# Tuning a nanobody against a phage protein

The target was a phage protein.

Target sequence: MAKRKYKSDKFQVRRINREWWVLEKDLESNCYLKHEQVATKTLANNYADDYIEQYYMNLYIQEQLKKPETV

Starting nanobody: QVQLVESGGGLVQAGGSLRLSCAVSGRTSSIAIMGWFRQAPGKEREFVAGINWGSGTTYVADSAKGRFTISRDNAKNSVYLQMDSLKPEDTALYYCAALVRRSDSYYSYDDTDNYWGQGTQVTVSS

Here is the predicted structure of the unmutated complex.
């Protein structure tokens, strides 16, 4: 049984109108916005963890390309 | 603290293959991301490939997609970059890099440290 691997508030899973949704936190408004509809709670939790991983990977890449190593 | 040591670079003909290795030591249990970056003379550093340490999910830059494969060996605490169908444009100094968490409970980049290897040269002749 899949469960959430990461404790992050960037993505949440909620049931809205009898459908499961992955929500993404909007940093400007601090509100959760619909990101992706998913068939089951288990799939939604897996997707949320995948989105957290993708989010961290993207930010990591961006930060490394903006900060050249200098001593 | 984490130490990264690259190896496997060298001179190869266009169309050839190389496998880069990155040996990781130290506090390896806190690694969040491992990646390969490269920088050619006179050019900006660019992302090549990355791997999420926990899940094993890989990410490859568009310029390398279909040609390069990132992988890991958790038993050896090592990350590999298999480079196939090499082109002269792939000539660069290749760096292994790691993002290491200060605590497993943090969600932000401000709670991580970055580590870099010294680089290994890859030269692809036409």
């Amino acid at each position: 049984m899949a469960k959430r691997k990461y404790k992050s508030d960037k993505f949440q899973v909620r049931r809205i109108n009898r459908e499961w949704w992955v929500l993404e936190k909007d940093l400007e408004s601090n509100c959760y916005l619909k990101h992706e509809q998913v068939a089951t709670k288990t799939l939604a939790n897996n997707y949320a963890d995948d989105y957290i991983e993708q989010y961290y990977m993207n930010l990591y890449i961006q930060e490394q390309l903006k900060k050249p190593e200098t001593v | 603290q984490v130490q990264l040591v690259e190896s496997g670079g060298g001179l190869v003909q266009a169309g050839g293959s190389l496998r880069l290795s990155c040996a990781v030591s130290g506090r390896t249990s806190s690694i969040a991301i491992m990646g390969w970056f490269r920088q050619a003379p006179g050019k900006e550093r660019e992302f090549v490939a990355g791997i999420n340490w926990g899940s094993g999910t890989t990410y490859v830059a568009d310029s390398a997609k279909g040609r390069f494969t990132i992988s890991r060996d958790n038993a050896k605490n090592s990350v590999y970059l298999q480079m196939d169908s090499l082109k002269p444009e792939d000539t660069a100094l290749y760096y292994c890099a790691a993002l290491v968490r200060r605590s497993d409970s943090y969600y932000s980049y401000d709670d991580t440290d970055n580590y870099w290897g010294q680089g290994t040269q890859v030269t692809v002749s036409s």

All structures and binding outcomes here came from computed models of the complex, not from measurements.

## CDR3 and CDR2 near the target's Lys7 and Glu53

Trial 1 made p.Tyr107His in the binder's CDR3 (numbering is sequential along each chain). The tyrosine only grazed the target's Lys7 and Tyr56. My guess from the prediction was that the replacement weakened binding. The variant could not be placed reliably on the target, which the loss of such light contacts did not explain. The starting design remained the baseline.

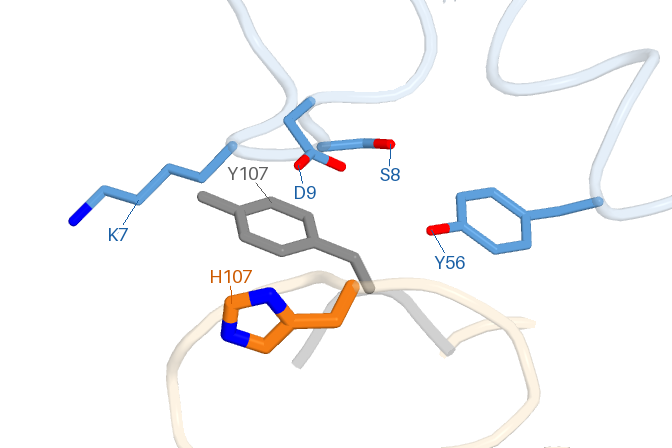
p.Tyr107His near the target's Lys7, Ser8, Asp9 and Tyr56, with the old side chain gray, the new one orange and target residues blue. Here and below, any dashes link polar atoms that lie close in one sampled model; the text counts only contacts that most of the models share.

Trial 2 made p.Asn52Trp in CDR2, where the asparagine rested against the target's Glu53. Bottom line on this replacement: improved predicted binding, and a new baseline. The tryptophan lay against the target's Tyr6, Glu53 and Tyr56 and hydrogen-bonded to the Glu53 backbone, while the binder's Thr57 gained a hydrogen bond to Glu53. The broad indole ring probably helped by spanning the target's N-terminal loop and its helix.

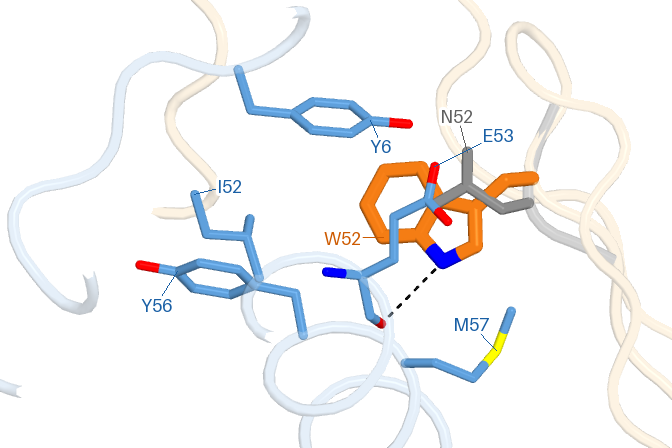
p.Asn52Trp among the target's Tyr6, Glu53, Tyr56 and Met57.

Trial 3 combined p.Trp52His + p.Tyr107Gln. Trp52 held its contacts with the target's Tyr6, Glu53 and Tyr56, and Tyr107 now leaned on the target's Lys7. When modeled, the pair appeared to impair binding, and it was dropped. His52 kept the backbone hydrogen bond and touched Glu53 and Met57, but no longer packed against either tyrosine. Gln107 merely brushed Tyr6 and Lys7. Lost packing at either position could have been responsible.

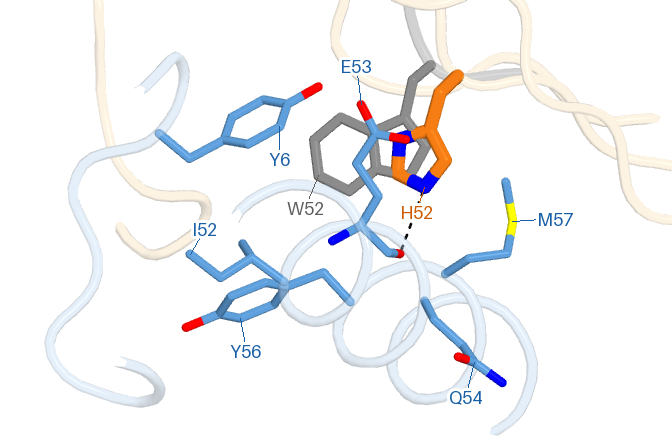
p.Trp52His with the target's Tyr6, Glu53, Tyr56 and Met57.

Trial 4 paired p.Trp52Asn + p.Ser55Thr, changing the same tryptophan and a CDR2 serine that hydrogen-bonded to the target's Glu53. As far as predicted binding went, the pair was detrimental, so the baseline stood. No dependable binding arrangement emerged. Undoing trial 2 was a plausible cause, although the threonine's share could not be separated out.

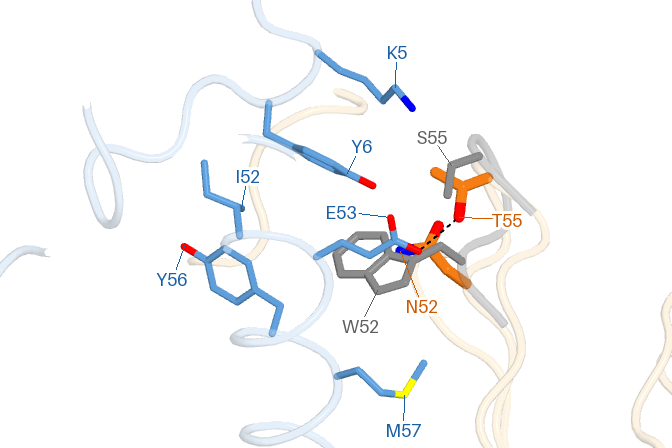
p.Trp52Asn + p.Ser55Thr near the target's Lys5, Tyr6, Glu53 and Tyr56.

## Along the helix at Gln64 and Met57

Trial 5 made p.Asn114Asp in CDR3, where the asparagine hydrogen-bonded to the target's Gln64. My reading of the model was that binding was essentially unchanged, and Asn114 stayed. The aspartate formed a salt bridge with the target's Lys67 in place of the Gln64 bond, apparently trading one polar contact for another of similar worth.

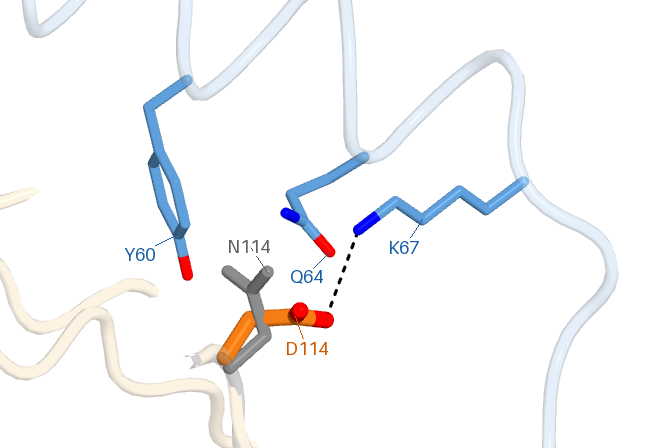
p.Asn114Asp beside the target's Tyr60, Gln64 and Lys67.

Trial 6 made p.Gly50Ser in CDR2, at a glycine in faint contact with the target's Met57. The bottom line was poorer predicted binding, and the glycine was kept. The model did not settle on a convincing complex. Glycine has no side chain, so its value may have lain in leaving room for the methionine.

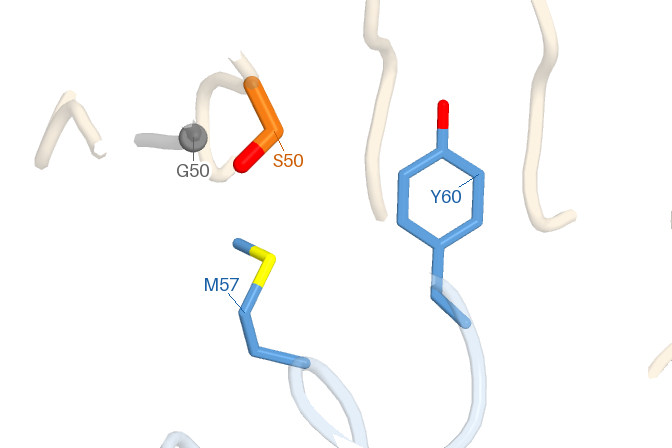
p.Gly50Ser facing the target's Met57 and Tyr60.

## The N-terminal loop and its neighbors

Trial 7 made p.Tyr107Asn, replacing the CDR3 tyrosine that lay on the target's Lys7. In the model, this appeared to enhance binding, and it joined Trp52 in the baseline. Asn107 nestled against the target's Ser8 and Asp9, hydrogen-bonding to both and to the Asp9 backbone. The binder's Asp104 also gained a salt bridge with Lys7, and the backbone of its Tyr106 bonded to Ser8. A short amide that can both donate and accept hydrogen bonds seemed to suit this polar loop better than either the tyrosine or the histidine ring.

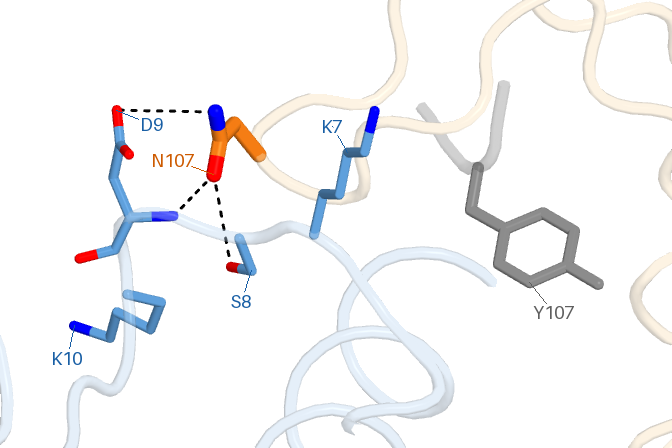
p.Tyr107Asn at the target's Lys7, Ser8, Asp9 and Lys10, with the old binder laid onto the new pose.

Trial 8 made p.Trp52Asn alone, removing the ring that touched the target's Tyr6, Glu53 and Tyr56. For binding to the target, this was computed to be detrimental, and it was not kept. Asn52 packed only against Glu53, and the binder shifted. Its Asn107 picked up the target's Lys5 and Tyr6, but its Asp104 lost the salt bridge and its Tyr106 lost contacts with Tyr6 and Lys7. The tryptophan thus seemed to help position CDR3 as well.

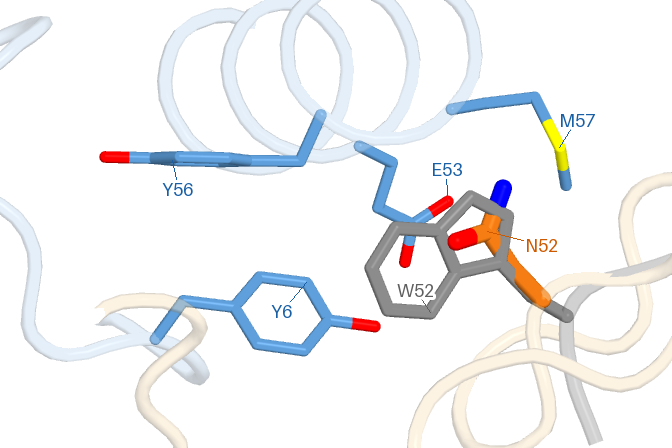
p.Trp52Asn with the target's Tyr6, Glu53, Tyr56 and Met57.

## Near the target's Tyr60 and Glu53

Trial 9 made p.Gly35Glu in CDR1, where the glycine scarcely reached the target's Tyr60. My guess, going by the prediction, was that it greatly weakened binding, and the baseline held. No trustworthy pose was found. A glutamate here would probably crowd the tyrosine and bury a charge against a largely hydrophobic stretch of helix.

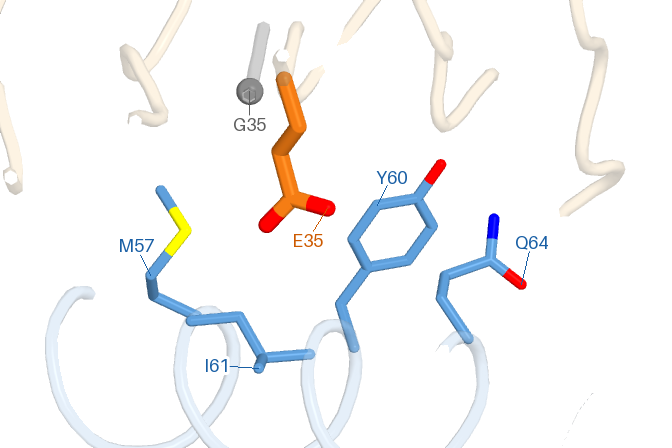
p.Gly35Glu near the target's Met57, Tyr60, Ile61 and Gln64.

Trial 10 combined p.Thr57Arg + p.Ala97Leu. The CDR2 threonine hydrogen-bonded to the target's Glu53, and the CDR3 alanine lightly touched its Tyr60. Bottom line: poorer modeled binding, so neither was adopted. Arg57 formed salt bridges with the target's Asp50 and Glu53, and Leu97 packed against Tyr60 with a backbone hydrogen bond to it. However, the pose moved, and the binder's Asp104 and Tyr106 lost their bonds to Lys7 and Ser8. One or both larger side chains may have gained local contacts at the expense of the overall fit.

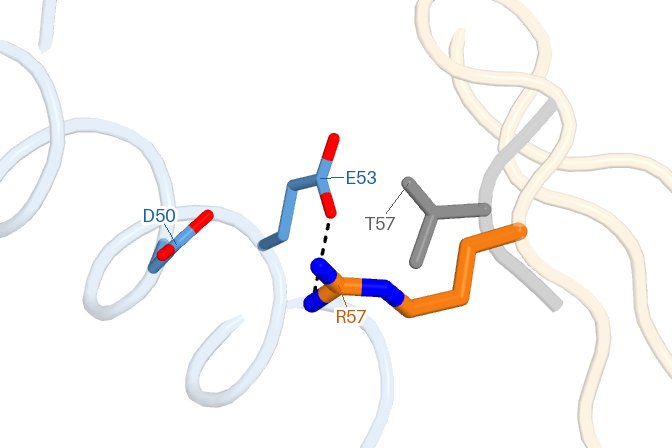
p.Thr57Arg beside the target's Asp50 and Glu53.

## Around the binder's Trp52

Trial 11 joined p.Trp52Asn + p.Asn107Arg, changing both the ring against the target's Tyr6, Glu53 and Tyr56 and the amide bonded to its Ser8 and Asp9. The modeled combination appeared to impair binding and was set aside. Asn52 hydrogen-bonded to Tyr6 and touched Glu53, while Arg107 simply lay against Lys7, with no salt bridge to Asp9. The binder's Thr57 and Asp104 lost their polar contacts too. Since p.Trp52Asn had been unfavorable alone, the arginine's own effect remained uncertain.

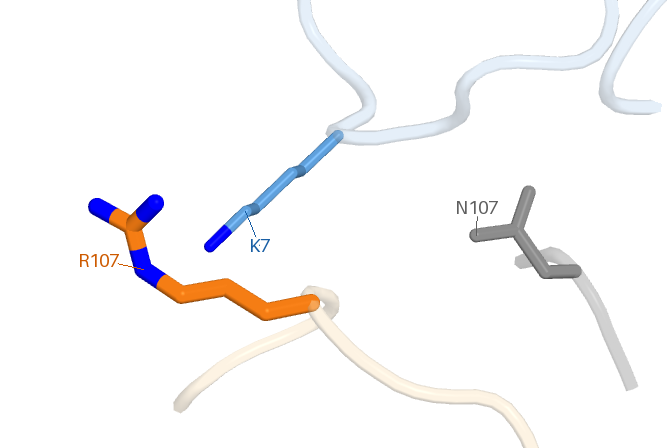
p.Asn107Arg next to the target's Lys7, with the old binder laid onto the new pose.

Trial 12 made p.Trp52Arg, again at the ring spanning the target's Tyr6, Glu53 and Tyr56. As far as binding went, the prediction was strongly detrimental, and Trp52 stayed. The complex could not be modeled with confidence. Despite the acidic residues nearby, a flexible, charged chain was evidently a poor substitute for a rigid aromatic surface.

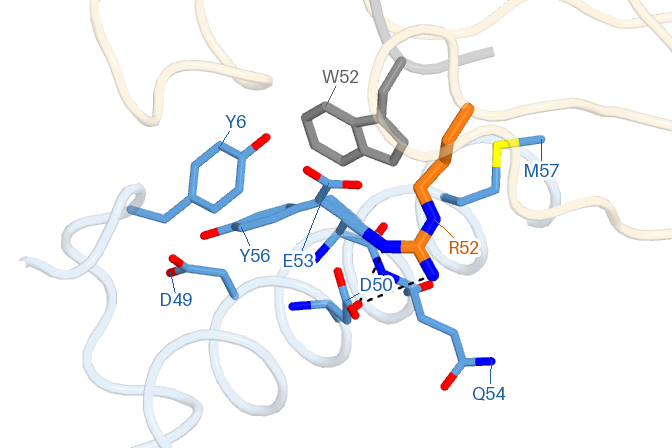
p.Trp52Arg among the target's Tyr6, Asp49, Asp50, Glu53 and Tyr56.

Trial 13 made p.Trp52Gly, removing the side chain behind those same contacts. I took the model to mean much weaker binding, and the baseline was unchanged. The binder had no well-defined placement. Glycine offered nothing to pack against the target's tyrosines and may also have loosened CDR2.

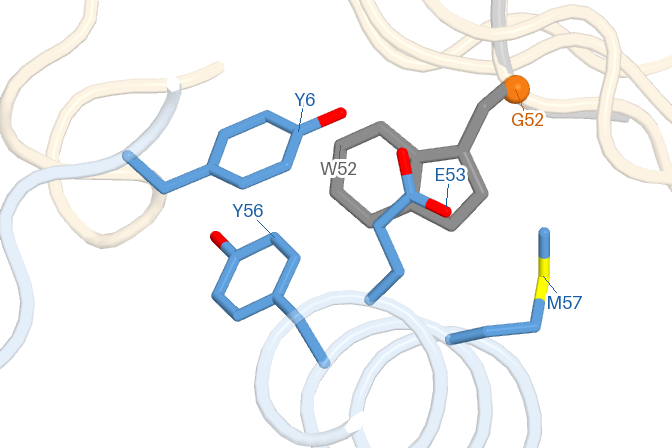
p.Trp52Gly near the target's Tyr6, Glu53, Tyr56 and Met57, with the variant laid onto the earlier design's pose.

## The patch facing Met57 and Tyr60

Trial 14 made p.Ile33Val in CDR1, where the isoleucine sat against the target's Met57 and Tyr60. The bottom line was far poorer predicted binding, so Ile33 was retained. No reliable complex emerged. Valine is just one carbon smaller, which suggested that this hydrophobic contact depended on the isoleucine's full reach.

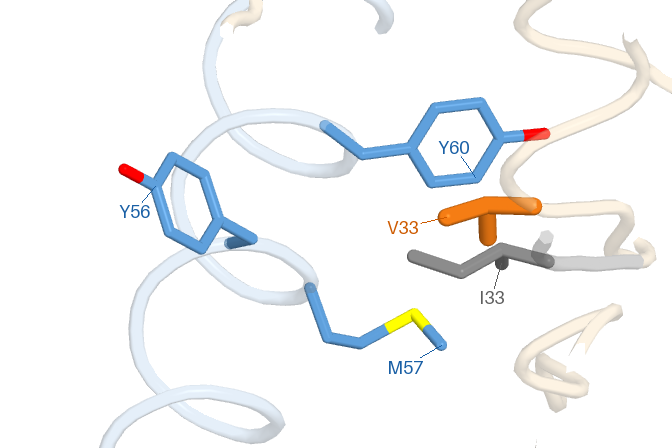
p.Ile33Val facing the target's Tyr56, Met57 and Tyr60.

Trial 15 made p.Gly50Trp, at the CDR2 glycine that just brushed the target's Met57. Once modeled, it appeared to impair binding severely and was discarded. Its position on the target was left unresolved. If serine was already too large here, an indole would have had little chance of fitting.

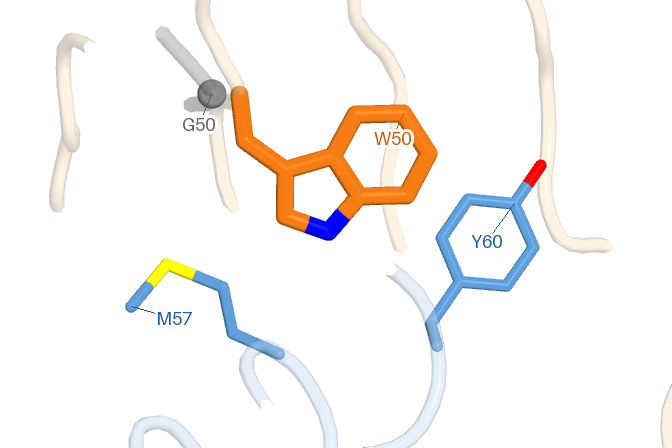
p.Gly50Trp near the target's Met57 and Tyr60.

Trial 16 made p.Gly50Glu at the same spot beside the target's Met57. For predicted binding, this was highly detrimental, and Gly50 remained. Again there was no credible pose. Small polar, large aromatic and acidic side chains had all fared worse than glycine, pointing to a lack of space more than to any particular chemistry.

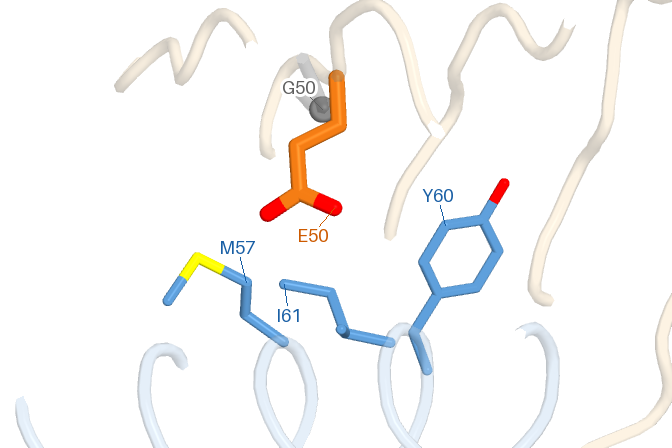
p.Gly50Glu near the target's Met57, Tyr60 and Ile61.

Trial 17 made p.Ile33Phe, changing the isoleucine that met the target's Met57 and Tyr60. My guess from the computation was that binding weakened sharply, and the baseline stood. The model gave no secure placement. With both a smaller and a larger hydrophobic residue disfavored, the site seemed to select for shape.

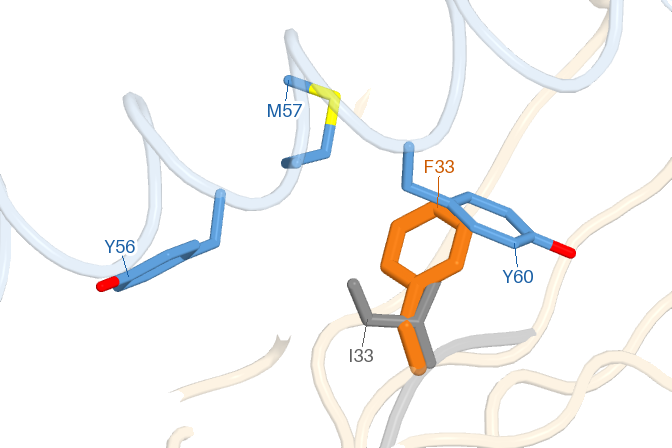
p.Ile33Phe facing the target's Tyr56, Met57 and Tyr60.

## CDR3 and CDR2 around the target's Tyr6

Trial 18 combined p.Tyr106Thr + p.Ser108Ile in CDR3. The tyrosine packed against the target's Tyr6 and Tyr56 and bonded through its backbone to Lys7 and Ser8, while the serine's backbone bonded to Tyr56. Bottom line: predicted binding was about the same, and the pair was not carried forward. Thr106 only skimmed Lys7, but Ile108 took over the packing on both tyrosines and the backbone bond to Lys7. The binder's Tyr109 gained contact with Tyr56, while its Arg45, Asp104 and Asn107 lost polar contacts. The gains and losses apparently canceled.

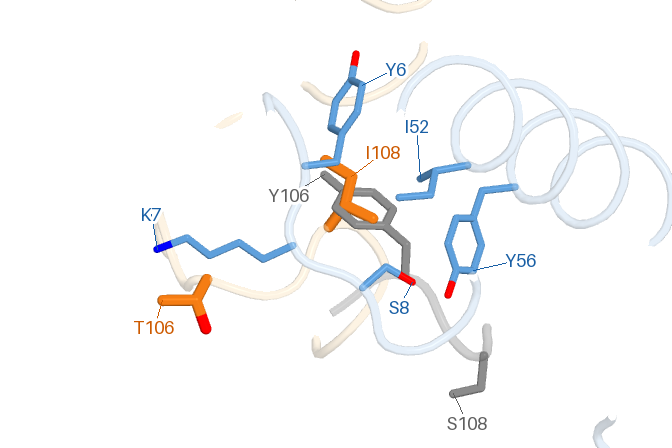
p.Tyr106Thr + p.Ser108Ile with the target's Tyr6, Lys7, Ser8 and Tyr56, the old binder laid onto the new pose.

Trial 19 paired p.Ser55Tyr + p.Tyr59Phe in CDR2. The serine hydrogen-bonded to the target's Glu53, and the tyrosine lay against Gln54 and Met57 and bonded to the Gln54 backbone. In the model, the pair appeared to enhance binding greatly, and it became the baseline. Tyr55 rested on the target's Lys5 and Tyr6, and Phe59 covered Glu53, Gln54 and Met57. The binder's Thr57 added packing on Glu53, and its Tyr106 moved from Tyr6 toward Lys7 and Ser8. Broader packing probably outweighed the lost hydrogen bonds, though neither replacement was tested alone.

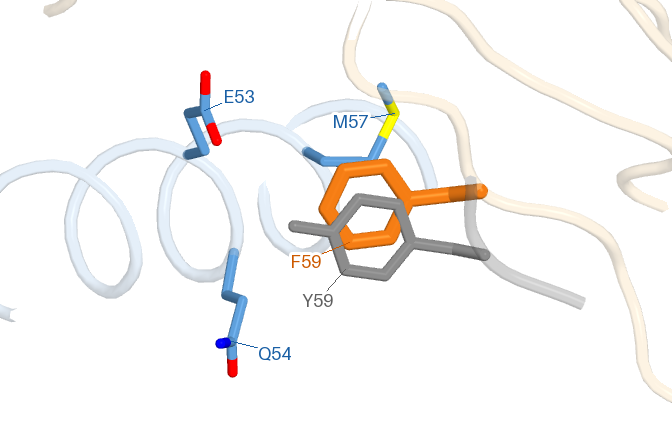
p.Tyr59Phe against the target's Glu53, Gln54 and Met57.

## What this target wants from a binder

The best design carried p.Asn52Trp + p.Ser55Tyr + p.Tyr59Phe + p.Tyr107Asn. It had a confidently modeled interface and was predicted to bind far better than the start.

Final nanobody: QVQLVESGGGLVQAGGSLRLSCAVSGRTSSIAIMGWFRQAPGKEREFVAGIWWGYGTTFVADSAKGRFTISRDNAKNSVYLQMDSLKPEDTALYYCAALVRRSDSYNSYDDTDNYWGQGTQVTVSS

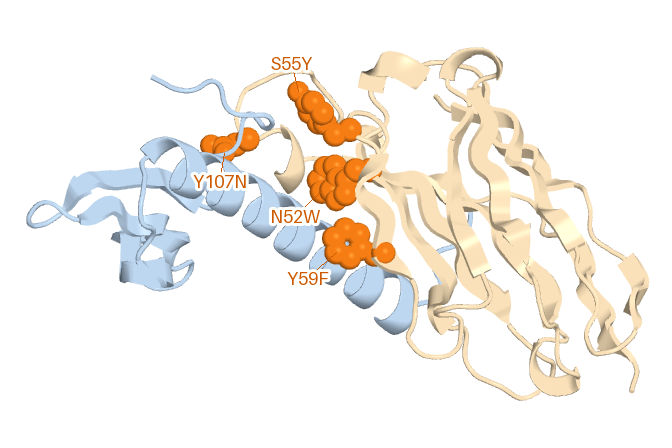
The whole final complex, with the target pale blue, the binder pale orange and the side chains that differ from the start as orange spheres.

The predictions favored aromatic surface in CDR2, where the target's N-terminal loop meets its helix. Tryptophan was the best residue tried at binder position 52, spanning the target's Tyr6, Glu53 and Tyr56. Tyr55 and Phe59 were favored as a pair, with the binder's Thr57 hydrogen-bonding to Glu53 between them.

At the target's polar Lys7 to Asp9 stretch, the models preferred a short hydrogen-bonding side chain, asparagine, at binder position 107. There was more latitude at 106 and 108, where the packing could move from one to the other, and at 114, where asparagine and aspartate performed alike.

Against the target's Met57 and Tyr60, the predictions favored a close fit, with isoleucine at binder position 33 and glycine at 35 and 50. The binder's Phe37, Arg45, Phe47, Leu99 and Trp116 covered the helix from Tyr60 to Leu65, and its Tyr109 and Asp110 met Tyr56, but none of these was varied.

The changes to avoid, by these predictions, were giving up Trp52, resizing Ile33, filling either glycine site, and adding bulk or charge that won local contacts while pulling CDR3 from its hold on the target's N-terminal loop.